# Fitting a nanobody to the helices of a Shewanella Hpt domain

How does a binder grip a surface where greasy side chains sit among charged and polar ones? Covering hydrocarbon is generally favorable, but a polar group cut off from water needs a new partner. The target here, an Hpt domain-containing protein from Shewanella, poses this problem at a largely helical site. All binding outcomes and structures described here come from computation, and none has been measured.

Target sequence: MIDETILNELTSMLGEESIQRMLIVYTTEVEERLQVLTQVLQAAESANAVDFAEVEIQAHTLKSSSASFGAIEFSSQAEILEHAAKAHDFSTVIEQLRVVNDVGTKTLSFYSQRLAPQG

Starting nanobody: QVQLVESGGGLVQAGGSLRLSCAVSGRTSGINVMGWFRQAPGKEREFVATILVRLGVTLYADSVKGRFTISRDTAKNMVFLQMNSLKIEDTALYYCAVPERLGGRFVDDVDAYDYWGQGTQVTVSS

Modelled complex:
Amino acid sequence: MIDETILNELTSMLGEESIQRMLIVYTTEVEERLQVLTQVLQAAESANAVDFAEVEIQAHTLKSSSASFGAIEFSSQAEILEHAAKAHDFSTVIEQLRVVNDVGTKTLSFYSQRLAPQG
Amino acid sequence: QVQLVESGGGLVQAGGSLRLSCAVSGRTSGINVMGWFRQAPGKEREFVATILVRLGVTLYADSVKGRFTISRDTAKNMVFLQMNSLKIEDTALYYCAVPERLGGRFVDDVDAYDYWGQGTQVTVSS
């Protein structure tokens, strides 16, 4: 779920051009971080090992940046992943990596529509 | 690791059109952003256009907006720059580029891009 109130407030304060630029940065960052997490999941499935420190760093940043732009569900799921990584909870991290990828992909789709030029 | 080859440059009269191509090879997985830059004689390399490859989001420099169109063919690992209504001021060596990782830098930042082609010359005459 996206809290559009946060996004509307940012747009009102900063202007549409500034928000467009900030959303481009946010979406490229999310894409890069989700790719890192996908590689972690692939390694976990093939080698039964998780880089918990990497997961924690990625999830922490996704949590805070997503909250800033109103991506509250994505931020909430990233927080769950961060805590599981801190706890070295292998089974929860594996489950949450899939959830974070799914919610993150939907979140990217939402913001990409906001960024798409209209005729 | 990542190799970029531009093509499609040449000599064209003002008002004309050219289509540039950039073929990407090597380690192409994980490429999310591809951009076009240009460098005129005596000037610094400047941003022209970028595309977020997977999301389809595009951004253009103000000087080319409405005249240039960036597009991609992800199946062929190619990016294109359609240049219409060319002006003498568009004369430059055109490069395509890919970042290894933007790391929070904006897509128009030349310093964010790590892999560059050798460039293709575009010359617009009166």

Residues are numbered sequentially along each chain, without an antibody numbering scheme. CDR1, CDR2 and CDR3 are the nanobody's binding loops. Each mutant is made from the template, meaning the best design so far.

## Arginine 54 to asparagine

What happens when arginine 54 in CDR2 becomes a shorter, neutral asparagine?

Result: Predicted affinity falls sharply. Arg54 only grazes the target's Glu31 and Gln35, yet the mutant cannot be placed reliably. Such faint contacts do not explain the loss, though positive charge may help near this acidic stretch.

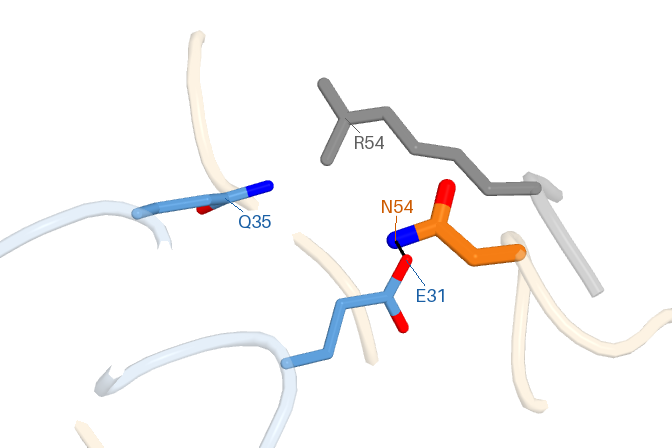
Arginine 54 to asparagine, with the old side chain in gray, the new one in orange, and target residues Glu31 and Gln35 in blue. Each close-up shows one of several predicted models, with close polar atoms joined by dashes; a bond that most other predictions lack is treated as absent in the text.

## Phenylalanine 106 to leucine

How does changing phenylalanine 106 to leucine in CDR3 affect the design?

Result: The mutant is predicted to bind far worse. Phe106 lies against the target's Arg21, Ile24 and Val25, whereas leucine yields no dependable binding geometry. Leucine is also hydrophobic, so size or shape probably matters here.

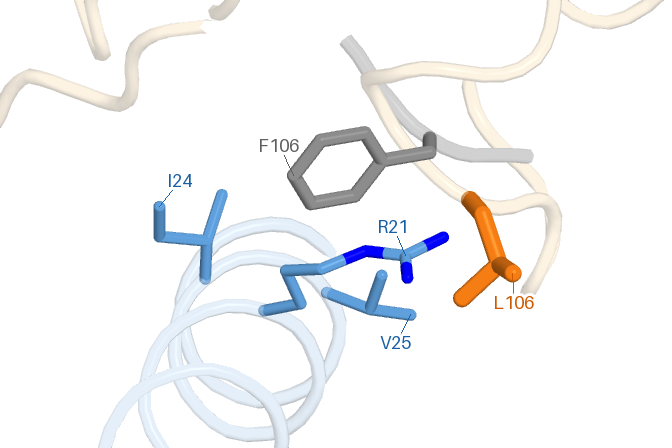
Phenylalanine 106 to leucine, beside target residues Arg21, Ile24 and Val25.

## Valine 57 to isoleucine and leucine 102 to valine

What comes of pairing valine 57 to isoleucine in CDR2 with leucine 102 to valine in CDR3?

Result: The calculation strongly disfavors the pair. Val57 touches the target's Ser112 and Leu115, while Leu102 meets target Thr28 and hydrogen-bonds through its backbone to Glu32. The mutant's placement is uncertain, and neither substitution can be blamed alone.

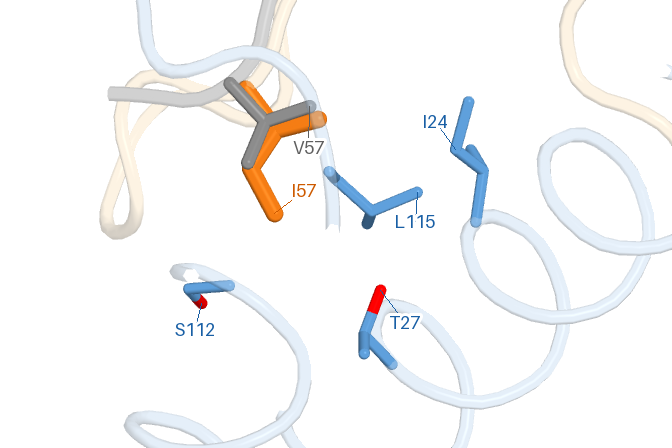
Valine 57 to isoleucine, among target residues Ile24, Thr27, Ser112 and Leu115.

## Asparagine 32 to tryptophan

How does the nanobody fare with asparagine 32 changed to tryptophan in CDR1?

Result: It is a poorer predicted binder. Asn32 rests against the target's Glu31 and hydrogen-bonds to Gln35. No convincing complex emerges with tryptophan, whose rigid double ring may be too bulky here.

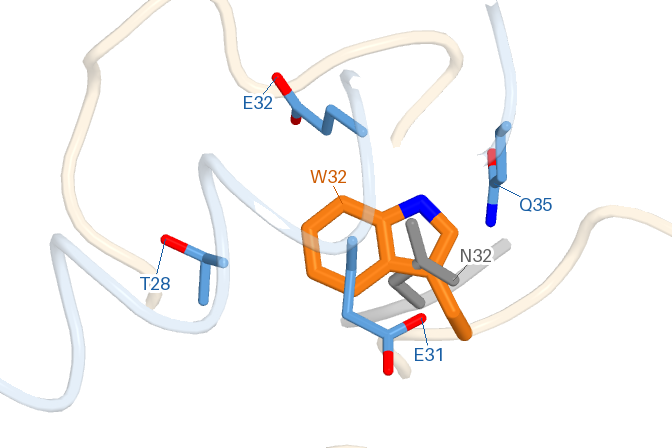
Asparagine 32 to tryptophan, near target residues Thr28, Glu31, Glu32 and Gln35.

## Arginine 101 to valine

What follows from changing arginine 101 to valine in CDR3?

Result: The substitution is predicted to be very damaging. Arg101 leans on the target's Glu32, and the mutant has no well-defined bound position. Valine may lack the reach or the charge that suits this acidic neighbor.

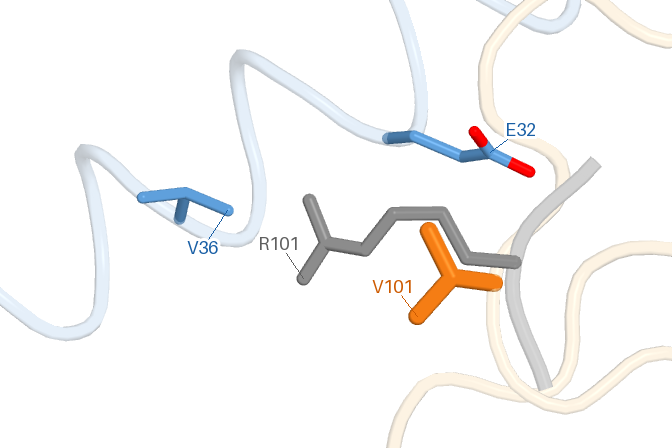
Arginine 101 to valine, overlaid on the earlier design's pose, with target residues Glu32 and Val36.

## Glycine 104 to tyrosine and phenylalanine 106 to aspartate

What if CDR3 takes both glycine 104 to tyrosine and phenylalanine 106 to aspartate?

Result: Predicted affinity drops steeply. Gly104 makes a backbone hydrogen bond to the target's Glu29, and Phe106 covers target Arg21, Ile24 and Val25. The mutant's contacts cannot be assigned with confidence. Crowding at 104, charge against hydrocarbon at 106, or both could be responsible.

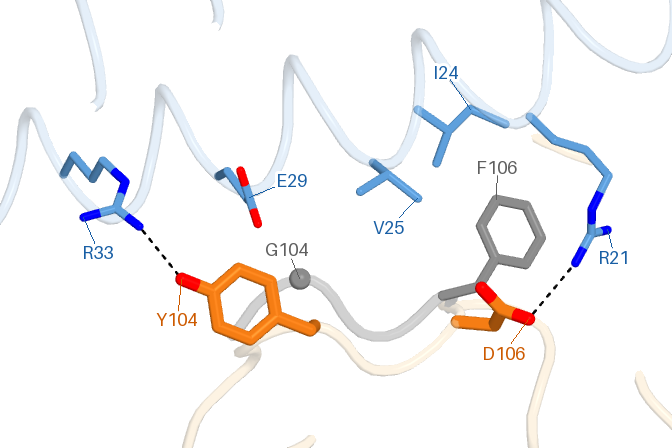
Glycine 104 to tyrosine and phenylalanine 106 to aspartate, with target residues Arg21, Ile24, Val25, Glu29 and Arg33.

## Leucine 55 to phenylalanine

What is the effect of leucine 55 to phenylalanine in CDR2?

Result: The mutant is predicted to bind better and becomes the template. Leu55 touches the target's Glu31, Leu108 and Ser112. Phe55 keeps the latter two and trades Glu31 for Ser109, while the binder's Arg54 gains a salt bridge to target Glu31. Both the broader ring and the new charge pairing may contribute.

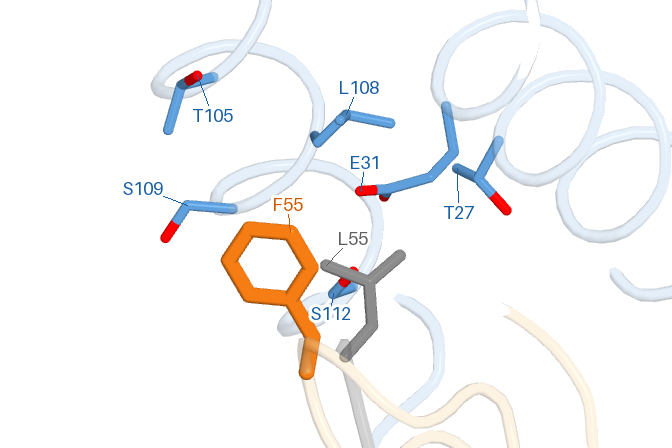
Leucine 55 to phenylalanine, with target residues including Glu31, Leu108, Ser109 and Ser112.

## Phenylalanine 106 to methionine

With Phe55 in place, how does phenylalanine 106 to methionine in CDR3 fare?

Result: It gives a much poorer predicted binder. Phe106 sits against the target's Arg21, Ile24 and Val25, but with methionine no trustworthy arrangement is found. In this template, a flexible chain may anchor the loop less well than a ring.

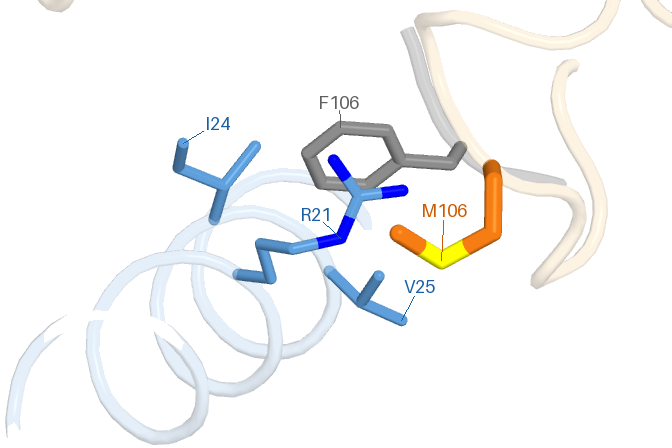
Phenylalanine 106 to methionine, facing target residues Arg21, Ile24 and Val25.

## Leucine 52 to glutamine

What happens when leucine 52 in CDR2 becomes a polar glutamine?

Result: Predicted affinity rises, and Gln52 is carried forward. Leu52 simply touches the target's Thr28. Gln52 hydrogen-bonds to Thr27, Thr28 and the backbone of Ile24, and also rests against Ile24. Its amide plausibly satisfies polar groups that leucine cannot.

Elsewhere, the binder's Val33, Phe55 and Val57 gain contact with target Thr28, Glu31 and Ile24, respectively. The binder gives up its Arg54 salt bridge, the Phe55 contact with target Ser109 and the Gly104 bond to target Glu29.

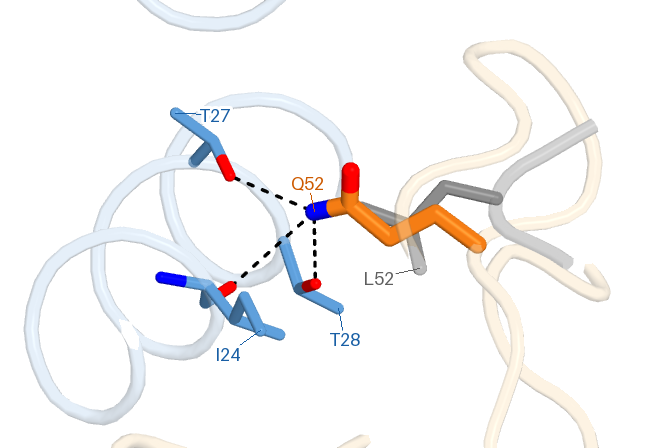
Leucine 52 to glutamine, beside target residues Ile24, Thr27 and Thr28.

## Phenylalanine 106 to methionine, alongside Gln52

What does phenylalanine 106 to methionine do now that the template carries Gln52?

Result: It is heavily disfavored by the calculation. Here Phe106 contacts the target's Arg21 and Val25, while Met106 reaches only Val25. The binder's Gln52 also stops nestling against target Ile24, and its Phe55 leaves target Glu31, suggesting that the disturbance spreads beyond CDR3.

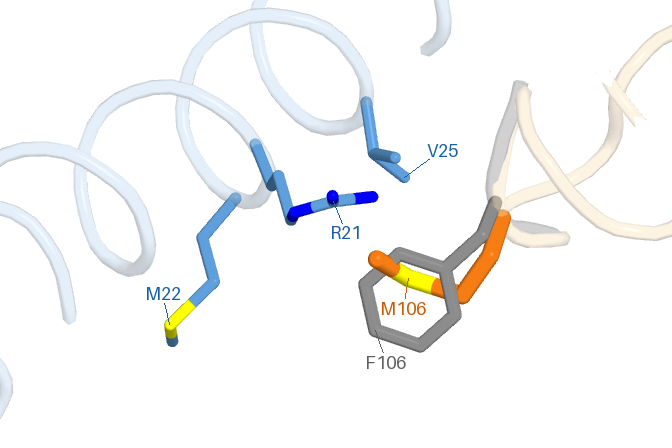
Phenylalanine 106 to methionine, with target residues Arg21, Met22 and Val25.

## Glycine 104 to aspartate

How does the design respond to glycine 104 to aspartate in CDR3?

Result: It is predicted to bind much worse. Gly104 now only brushes the target's Val25 and Glu29, and the mutant settles into no clear orientation. Aspartate may repel Glu29, or the loop may need glycine's small size and flexibility.

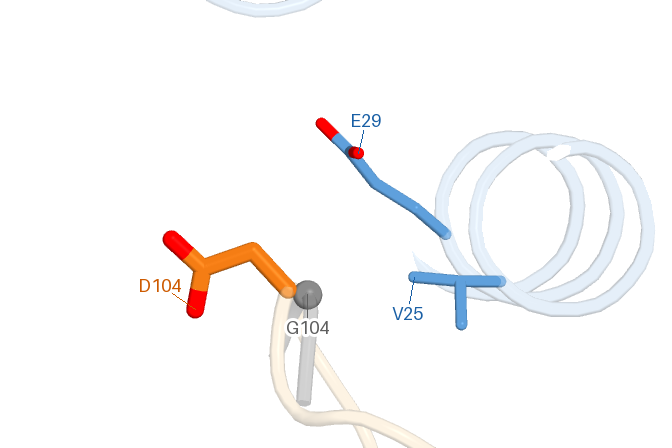
Glycine 104 to aspartate, near target residues Val25 and Glu29.

## Asparagine 32 to isoleucine

What comes of changing asparagine 32 to isoleucine in CDR1?

Result: The calculation favors it, and Ile32 joins the template. Asn32 touches the target's Glu31 and hydrogen-bonds to Gln35, whereas isoleucine lies across Thr28, Glu31, Glu32 and Gln35. The backbone of the binder's Gly30 takes over the bond to Gln35, although binder Gln52 loses its snug fit with target Ile24. Isoleucine probably suits the carbon stems of these polar side chains without tryptophan's bulk.

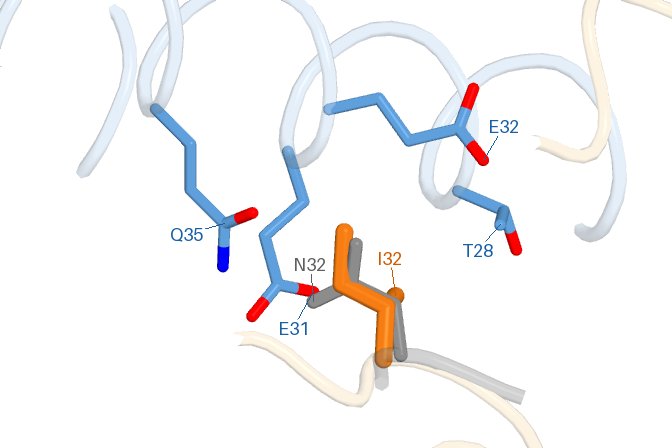
Asparagine 32 to isoleucine, among target residues Thr28, Glu31, Glu32 and Gln35.

## Valine 57 to tyrosine

What is the effect of valine 57 to tyrosine in CDR2?

Result: Predicted affinity falls a long way. Tyr57 keeps valine's contacts with the target's Ile24, Ser112 and Leu115 and adds hydrogen bonds to the backbone of Tyr111 and Ser112. The binder's Gly30 loses its bond to target Gln35. These contacts do not readily explain so large a fall, but accommodating the ring may strain the fit.

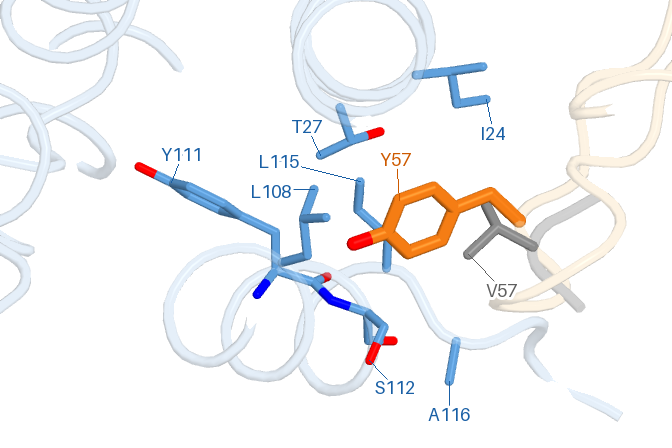
Valine 57 to tyrosine, with target residues including Ile24, Tyr111, Ser112 and Leu115.

## Leucine 59 to tyrosine and phenylalanine 106 to methionine

What if leucine 59 to tyrosine in CDR2 accompanies phenylalanine 106 to methionine in CDR3?

Result: The mutant is a better predicted binder, and both substitutions are kept. Leu59 touches only the target's Ile24, while Tyr59 also reaches Gln20 and hydrogen-bonds to Arg21. Met106 covers target Arg21, Ile24 and Val25, where Phe106 meets just Arg21 and Val25.

The binder's Phe55 regains target Ser109, and its Ile32 leaves target Thr28. Binder Gln52 now rests against Thr28, losing its hydrogen bonds to that residue and the Ile24 backbone. Tyrosine may make the shared patch suit methionine, but neither substitution is tested alone on this template, so the gain belongs to the pair.

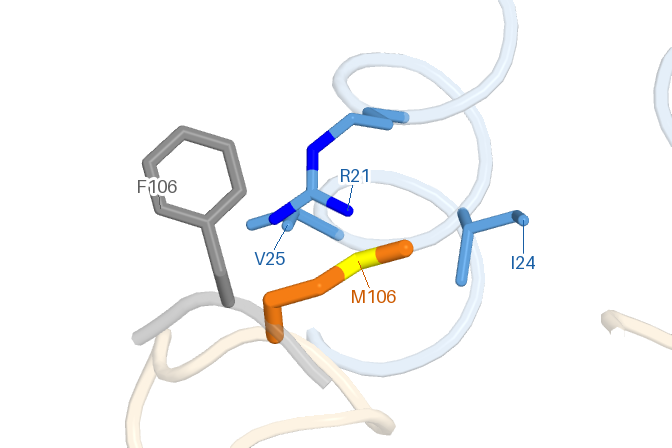
Phenylalanine 106 to methionine, next to target residues Arg21, Ile24 and Val25.

## Glutamine 52 to tryptophan

How does glutamine 52 to tryptophan in CDR2 turn out?

Result: It is predicted to be severely damaging. Gln52 hydrogen-bonds to the target's Thr27 and touches Thr28, whereas the mutant cannot be positioned with any certainty. Tryptophan probably crowds a space that accommodates leucine or glutamine.

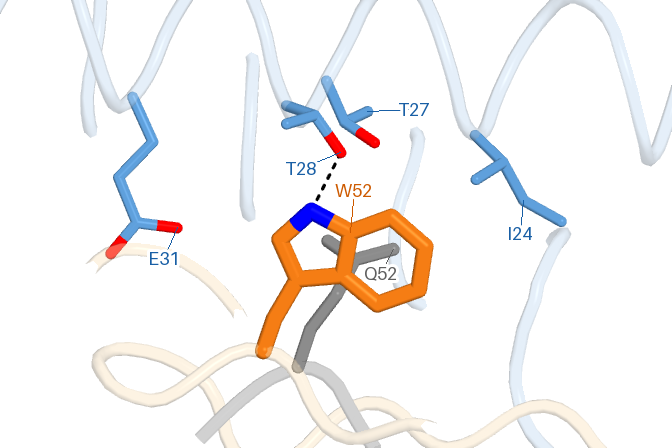
Glutamine 52 to tryptophan, near target residues Ile24, Thr27, Thr28 and Glu31.

## Glycine 103 to lysine

What happens on changing glycine 103 to lysine in CDR3?

Result: It is predicted to be tolerated, with binding about the same, and the template keeps glycine. Gly103 makes a backbone hydrogen bond to the target's Glu32, while Lys103 merely skims Glu29 and Glu32. Loose charge attraction may offset the lost bond.

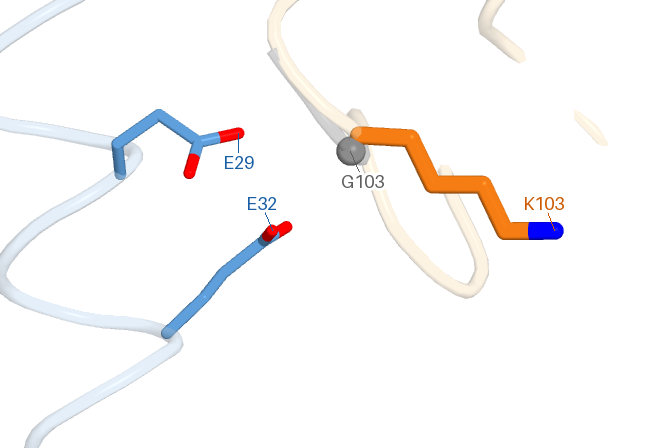
Glycine 103 to lysine, beside target residues Glu29 and Glu32.

## What does this target want from a binder?

The best design overall carries Ile32, Gln52, Phe55, Tyr59 and Met106. It is predicted to bind far better than the starting nanobody, and its interface is modelled with confidence.

Final nanobody: QVQLVESGGGLVQAGGSLRLSCAVSGRTSGIIVMGWFRQAPGKEREFVATIQVRFGVTYYADSVKGRFTISRDTAKNMVFLQMNSLKIEDTALYYCAVPERLGGRMVDDVDAYDYWGQGTQVTVSS

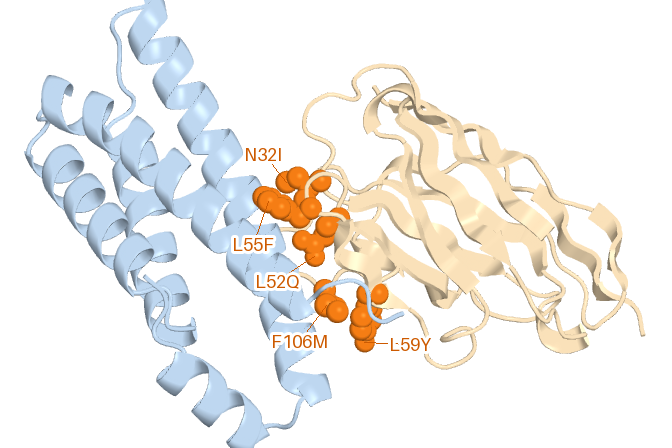
The whole final complex, with the target in pale blue, the binder in pale orange, and side chains that differ from the start as orange spheres.

The predictions favor hydrophobic cover around the target's Ile24 and Val25, supplied by the binder's Tyr59, Met106 and Val107. Next to this patch, target Arg21 makes a hydrogen bond with Tyr59 and a salt bridge with binder Asp108. Methionine at 106 is favored only in the design that also has Tyr59 and Ile32; in the earlier templates, phenylalanine is preferred.

Elsewhere on the binder, they favor an aromatic ring at 55 and a small valine at 57, facing the target from Leu108 to Leu115. They also favor an amide at binder position 52 for target Thr27 and Thr28, and a medium-sized aliphatic chain at 32. The binder's backbone supplies further hydrogen bonds, from Gly30 to target Gln35 and from residues 102 to 104 to target Glu29 and Glu32.

The predictions argue against large aromatics at binder positions 32, 52 and 57, aspartate at 104, leucine at 106, and short neutral replacements for Arg54 or Arg101. Overall, they favor side chains that fit both the target and their neighbors over those that merely add contacts.